Point mutations in a minibinder against a Chlamydiifrater alpha/beta hydrolase

The target is an alpha/beta hydrolase from Chlamydiifrater.

Target sequence: MDYSFFRKQIADLDVIMCMGDAGAPVVVMCHGYGACADNFTFLPTSCLIEGVRPTWIFPNGIEAVSDIPSGRAWFPLDVKELDRVMNEYPEEESTECALDLLSCSDLSKAGRVLTGLIKELKSQYSTVIMGGFSQGAIMSAHVGLSAETPPDGLFLFSGAFLGNQKWETYAKTQTKKAPFFLTHGEYDEILPYKLGKRLYSLLNKNGFRGEMYSFPGGHEISQEVIRKMKDYILLWSNSK

Starting binder: MLEEMLEILRRLRKHLPPPVRERFSLLILILSNMKPEARYNPEFEEAVYEAFMKLFERIMERVRRRR

Here is the predicted structure of the unmutated complex.
Amino acid sequence: MDYSFFRKQIADLDVIMCMGDAGAPVVVMCHGYGACADNFTFLPTSCLIEGVRPTWIFPNGIEAVSDIPSGRAWFPLDVKELDRVMNEYPEEESTECALDLLSCSDLSKAGRVLTGLIKELKSQYSTVIMGGFSQGAIMSAHVGLSAETPPDGLFLFSGAFLGNQKWETYAKTQTKKAPFFLTHGEYDEILPYKLGKRLYSLLNKNGFRGEMYSFPGGHEISQEVIRKMKDYILLWSNSK
Amino acid sequence: MLEEMLEILRRLRKHLPPPVRERFSLLILILSNMKPEARYNPEFEEAVYEAFMKLFERIMERVRRRR
Repeated sequence: MDYSFFRKQIADLDVIMCMGDAGAPVVVMCHGYGACADNFTFLPTSCLIEGVRPTWIFPNGIEAVSDIPSGRAWFPLDVKELDRVMNEYPEEESTECALDLLSCSDLSKAGRVLTGLIKELKSQYSTVIMGGFSQGAIMSAHVGLSAETPPDGLFLFSGAFLGNQKWETYAKTQTKKAPFFLTHGEYDEILPYKLGKRLYSLLNKNGFRGEMYSFPGGHEISQEVIRKMKDYILLWSNSK
Repeated sequence: MLEEMLEILRRLRKHLPPPVRERFSLLILILSNMKPEARYNPEFEEAVYEAFMKLFERIMERVRRRR
């Protein structure tokens, strides 16, 4: 099966786009800190779904990462401090330190442009799914919680709960509560597993319906996650 | 290949002076976030390994010169 990728701009974001069938869902996937849109171009061939050929959209992060050619990010991150707290403290302490550090993040600029992307896509497609990995999962959660026109489904892979982002208020007041599929490695050395669980708890207690899949692994997307992702794309495209 | 690179970086980072440690912290994060692509694209994983080895040698050369 041949897949054609094109680069274009949608809602002030540079994206790589792989066209699917008419009437099929759109799946937006946001990369992690220091990666780029190309990081997810394996998905159209690795996430083949019988009877459904989604349109895939891979936006590039809005920030450059210093000293890394083509490296992109969604928001600035104190990388040295995150690495230090995750590697120099016991798990309970590192989780609280990582939470404090991540909660100082400014998501507003990336949140506005990604919300604009989802809104534009929902004007053209009946089902718009948004997801991401690591920092991209954090942004996907933020958009799903805060946007007036949120995605129709959320993939939240190895993300984290963040404080000081009004997420508890957004989760309570959001009227269009997207279903979600959340995954996290139990031994994640980059973003604490317990902050993934806390994100799940926030969503679940506020009426978002979804699954958390915990796996015995690190900061990664396993083959089982990809297999389940296929099932959710099919499920969410049929629920409209 | 990528997991082995990450293990090496984590072991060495603890013994490095702060400016070099910060570079290793950046490499660890970026390589970790490239794992999904590397898992499904062996040619990409090889390219990342080659790029990493060139950068790693430059960093270690600077560490040796500071002694």

Every structure and every effect on binding below is a computational prediction, perhaps a reasonable guess but never a measurement.

1. With S32T in place, the target is predicted to be engaged less well than by the parent sequence, here the starting binder. S32, on the binder's second helix, rests against target I190. Threonine keeps that contact and also reaches target H219, while binder Y40 picks up target S46. The added contacts don't explain the decline, though a beta-branched residue does tend to be less comfortable in a helix. The serine stays.

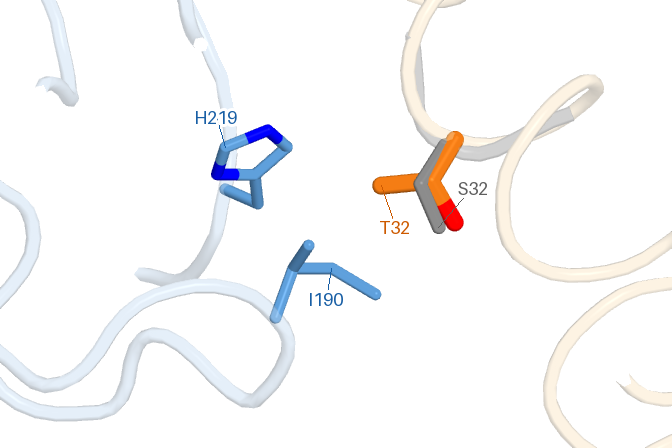
S32T beside target I190 and H219, with the old side chain in gray, the new one in orange and the target's residues in blue. The close-ups each come from a single predicted structure, whose polar contacts are dashed; a bond that most other predictions lack is treated as absent in the text.

2. With I28V, the binder is expected to bind much less tightly, and no reliable docked arrangement emerges. I28, also on helix 2, only grazes target D83 and I190, so its contacts hardly account for so large an effect. The missing methyl group may matter for the binder's own packing. The mutation is dropped.

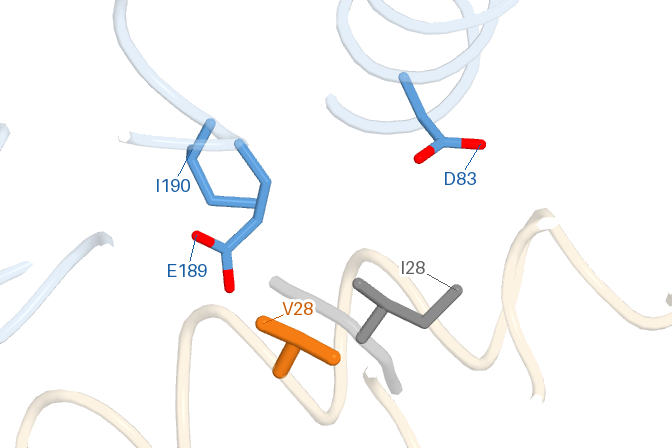
I28V with target D83, E189 and I190.

3. R10N leaves the binder's modelled hold on the target far looser than that of the parent sequence. R10 extends from helix 1 to lie against target E189 and form a salt bridge with it. Asparagine is short and neutral, so it presumably supplies neither the reach nor the charge, and the variant cannot be placed with any certainty. R10 is kept.

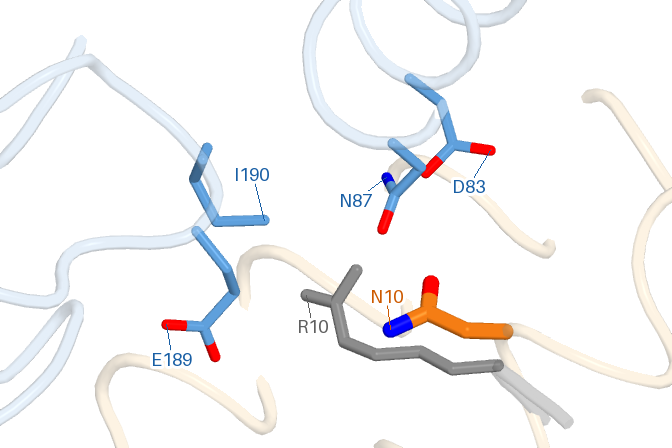
R10N overlaid on the parent's pose, with target D83, N87, E189 and I190.

4. The R13H/Y40S variant's predicted affinity is far lower than that of the parent sequence, and its position on the target is unclear. R13, on helix 1, makes a salt bridge with target D83, which a shorter and mostly uncharged histidine would struggle to keep. Y40, on helix 2, lays its ring against target F42, Q223 and I226, a surface that serine is too small to cover. Either loss could be responsible, and this step cannot separate them. Neither mutation is kept.

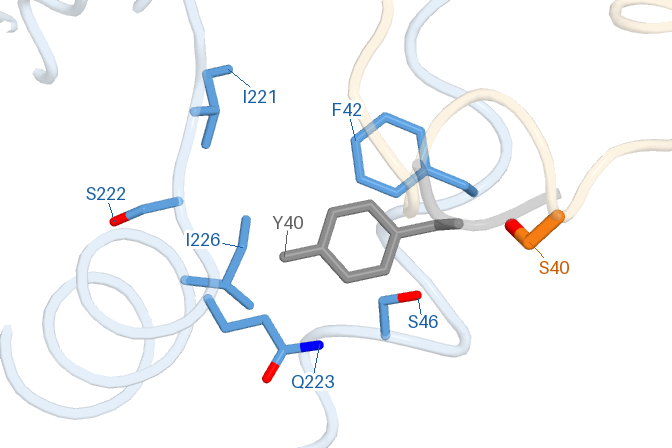
Y40S overlaid on the parent's pose, with target F42, I221, Q223 and I226.

5. With R10Q in place, the computed engagement of the target is much poorer, again without a dependable binding mode. Glutamine is longer than asparagine and can donate hydrogen bonds, but it cannot form the salt bridge to target E189. Taken with step 3, this suggests that polarity alone is not enough and that arginine's charge, perhaps along with its length, is what counts. The parent sequence is unchanged.

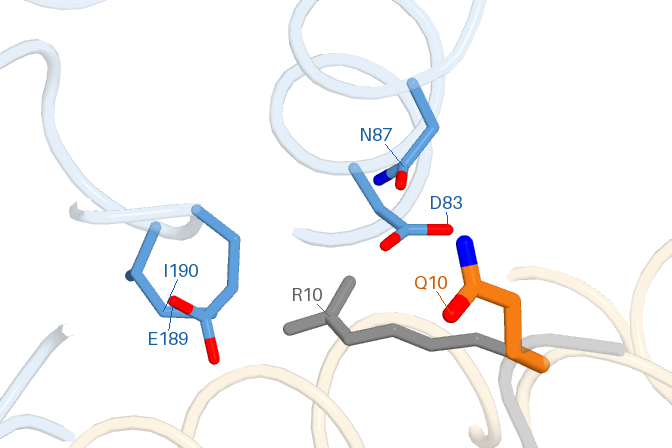
R10Q overlaid on the parent's pose, with target D83, N87, E189 and I190.

6. With I30A and M34R, the binder is expected to bind far more weakly, and it finds no convincing place on the target. Both positions are on helix 2, where I30 sits against target G34 and I68, and M34 just brushes target G34 and N39. Alanine would shrink a hydrophobic contact, and arginine would bring a long, charged side chain close by. Both are plausible causes, but neither is tested alone. The pair is discarded.

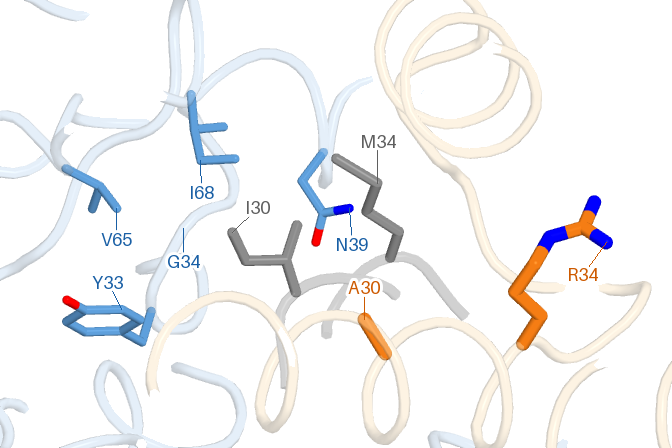
I30A and M34R overlaid on the parent's pose, with target Y33, G34, N39 and I68.

7. R21M greatly loosens the predicted hold on the target. R21, early in helix 2, forms a salt bridge with target E88. Methionine offers a long, flexible side chain without the charge, and the resulting complex is too uncertain to interpret. The likely lesson is that this acidic part of the target needs a positive partner, so R21 stays.

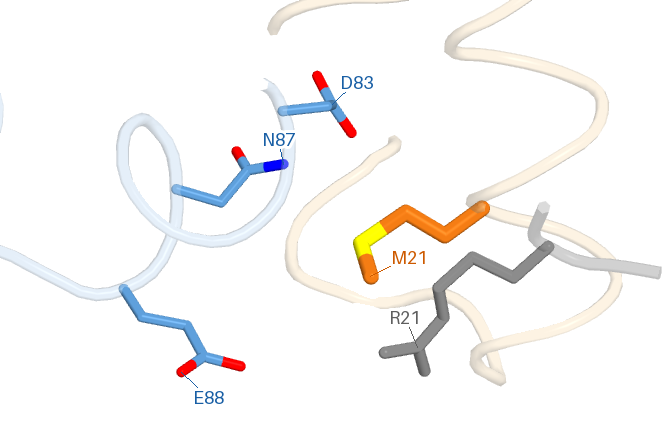
R21M with target D83, N87 and E88.

8. The affinity of the R10V/N33H variant appears, in the prediction, to be far below that of the parent sequence, with no trustworthy pose. Valine removes the charge that pairs with target E189. N33, on helix 2, nestles against target G32 and F133 and hydrogen bonds to S134, H219 and the backbone of Y33, an arrangement that a bulkier histidine ring might disturb. However, replacing R10 is already very costly in steps 3 and 5, so this says little about N33H itself. Both mutations are dropped.

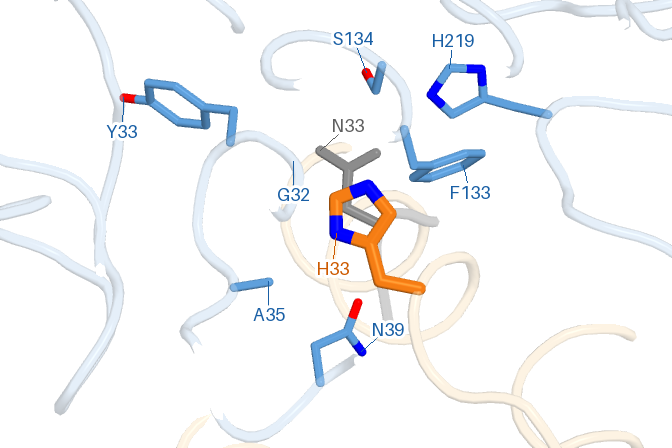
N33H with target G32, Y33, F133, S134 and H219.

9. With R23N in place, the target is predicted to be engaged far less well, and the docking becomes unreliable. R23, on helix 2, has no consistent contact with the target in the parent sequence, so the contacts offer no explanation. Asparagine's weaker preference for helices, or the loss of a positive charge near target D67, might contribute. The arginine remains.

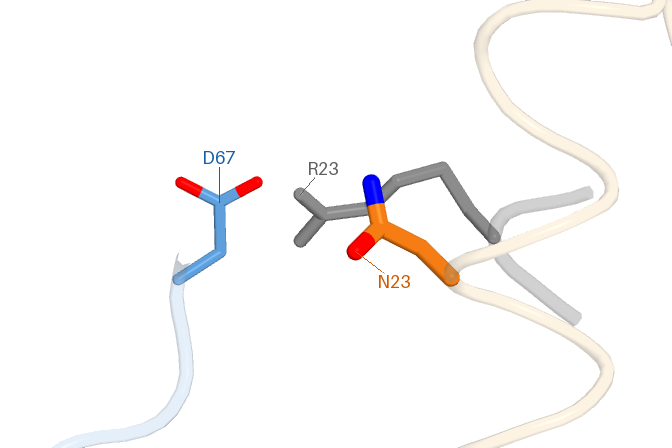
R23N overlaid on the parent's pose, with target D67.

10. With P36M, the binder is expected to bind more tightly. P36, on helix 2, lies in a hydrophobic patch formed by target F42, F133 and I221. Methionine keeps F42 and I221 and trades F133 for S222. Its flexible, nonpolar side chain may fit this patch better, and it restores the backbone NH that proline lacks. Contacts also shift elsewhere: binder R21 gains a salt bridge to target D83, and R13 now leans on target M86 instead of D83, while binder L29 and S32 lose touch with target V79 and I190, respectively. The P36M variant becomes the parent sequence.

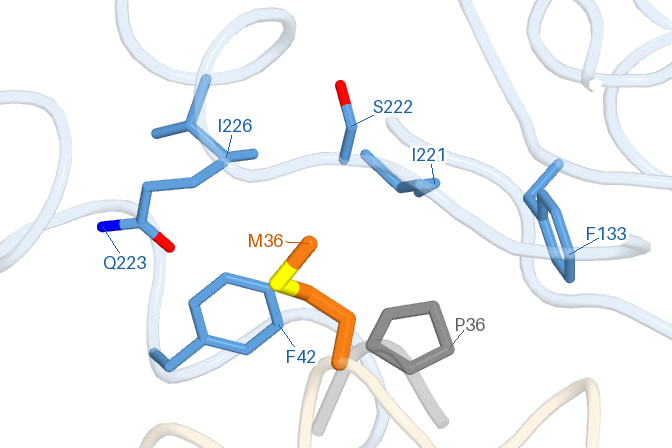
P36M with target F42, F133, I221 and S222.

11. R39K leaves the modelled grip on the target looser than that of the new parent sequence. R39, on helix 2, now both touches target Q223 and hydrogen bonds to it. Lysine keeps the touch but loses the hydrogen bond, and a new one from binder E37 to the backbone of target N39 apparently does not compensate. Since the charge is unchanged, the difference probably lies in the reach and geometry of arginine's guanidinium group. R39 is retained.

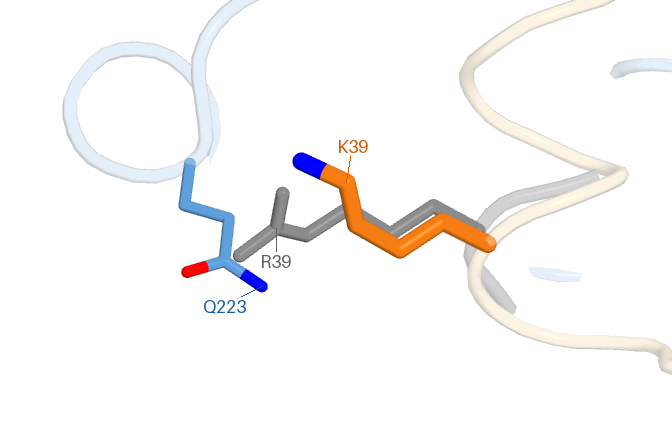
R39K with target Q223.

12. The L55F variant's computed affinity is about the same as that of the parent sequence. Position 55 is on helix 3, and neither leucine nor phenylalanine makes a lasting contact with the target. Swapping one hydrophobic residue for another here seems to be tolerated, but it brings no advantage and is not carried forward.

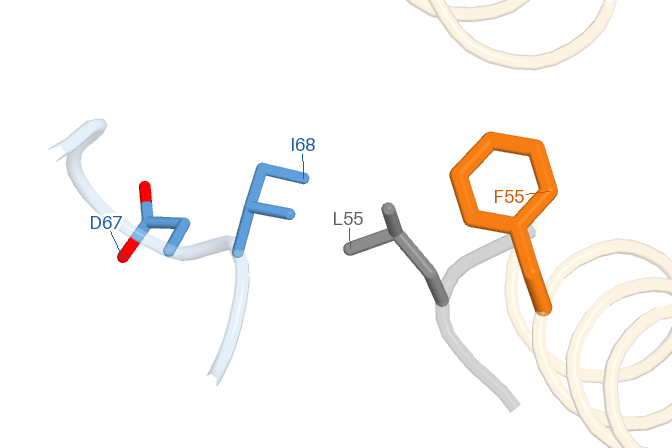
L55F with target D67 and I68.

13. With R21Y in place, predicted engagement falls far short of the parent sequence, and no clear binding mode remains. By this step, R21 lies against target D83 and N87 and forms its salt bridge with D83. Tyrosine has bulk and a hydroxyl but, like methionine in step 7, no positive charge. Both results point to a need for charge here, whichever acidic residue is the partner. R21 stays.

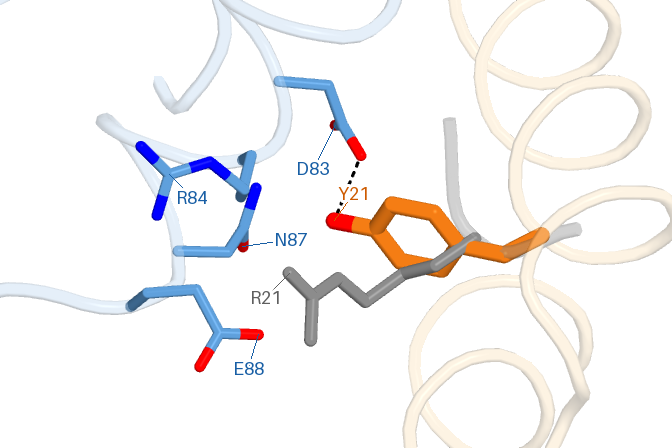
R21Y with target D83, R84, N87 and E88.

14. With S32T and E37G together, the binder is expected to bind more tightly. On helix 2, T32 touches target H219 just as S32 does in the parent sequence. E37 contacts and hydrogen bonds to target N39, whereas G37 only skims N39 and F42. Nearby, binder M34 gains contact with target A35 and a hydrogen bond from its own backbone to N39, and farther off R23 gains a salt bridge to target D67. In exchange, binder N33 loses its backbone hydrogen bond to target N39, and K35 loses its contact and salt bridge with target E220. Removing the glutamate may let this stretch settle differently. S32T alone is unfavorable in step 1, but that is without M36, and E37G is never tried alone, so neither can take the credit. Both join the parent sequence.

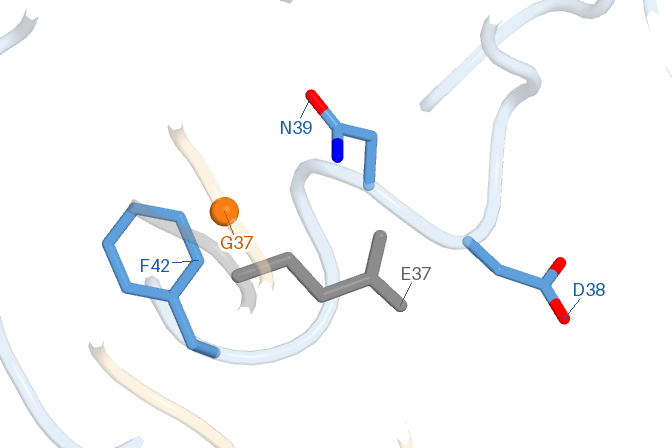
E37G with target D38, N39 and F42.

15. Y40H leaves the predicted hold on the target looser. Y40 covers target F42, Q223 and I226 and now also hydrogen bonds to the backbone of I221 and Q223. Of these, histidine keeps only the F42 contact, probably because it is smaller and lacks the outlying hydroxyl. Elsewhere, binder R13 gains a hydrogen bond to the backbone of target M86, but R10 no longer lies against target E189 and the salt bridge from R23 to target D67 disappears. The tyrosine is kept.

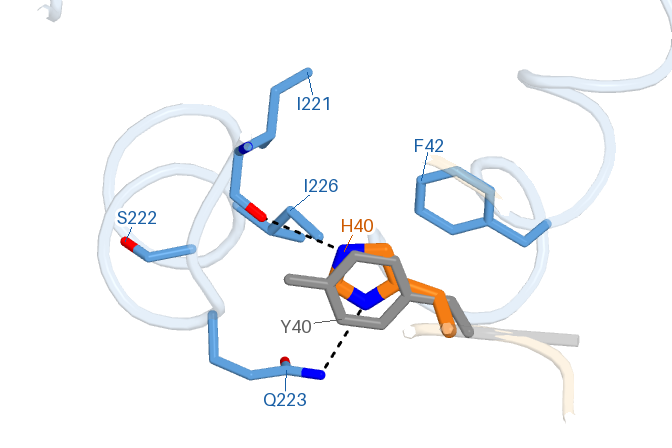
Y40H with target F42, I221, Q223 and I226.

The best design overall comes from step 14 and carries S32T, P36M and E37G. It is predicted to bind far better than the starting binder, with a confidently modelled interface.

Final binder: MLEEMLEILRRLRKHLPPPVRERFSLLILILTNMKMGARYNPEFEEAVYEAFMKLFERIMERVRRRR

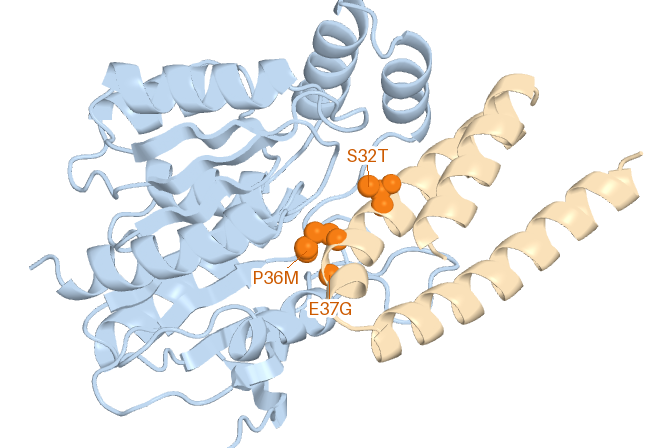
The whole final complex, with the target in pale blue, the binder in pale orange and the side chains that differ from the start as orange spheres.

For this target, the predictions favor a binder that sets positive charges against its acidic residues: R10 at target E189, R13 and R21 at D83, R23 at D67 and R39 at E220. Single mutations support R10, R21, R23 and R39, while R13 is only changed as part of a pair.

They also favor nonpolar side chains along helix 2. Binder L26, L29 and I30 gather around target Y33, and I28 meets target M86. A flexible methionine at 36 suits the patch of target F40, F42, F133 and I221, and a tyrosine at 40 both covers F42 and I226 and reaches the target's backbone. Between these groups, the small amide of N33 hydrogen bonds to target H219 and the backbone of Y33, although its contribution is never isolated. T32 and G37 are supported only as a pair alongside M36.

The changes the predictions argue against are neutral residues at 10, 21 or 23, lysine at 39, a smaller side chain at 28 or 40, and a return to proline at 36.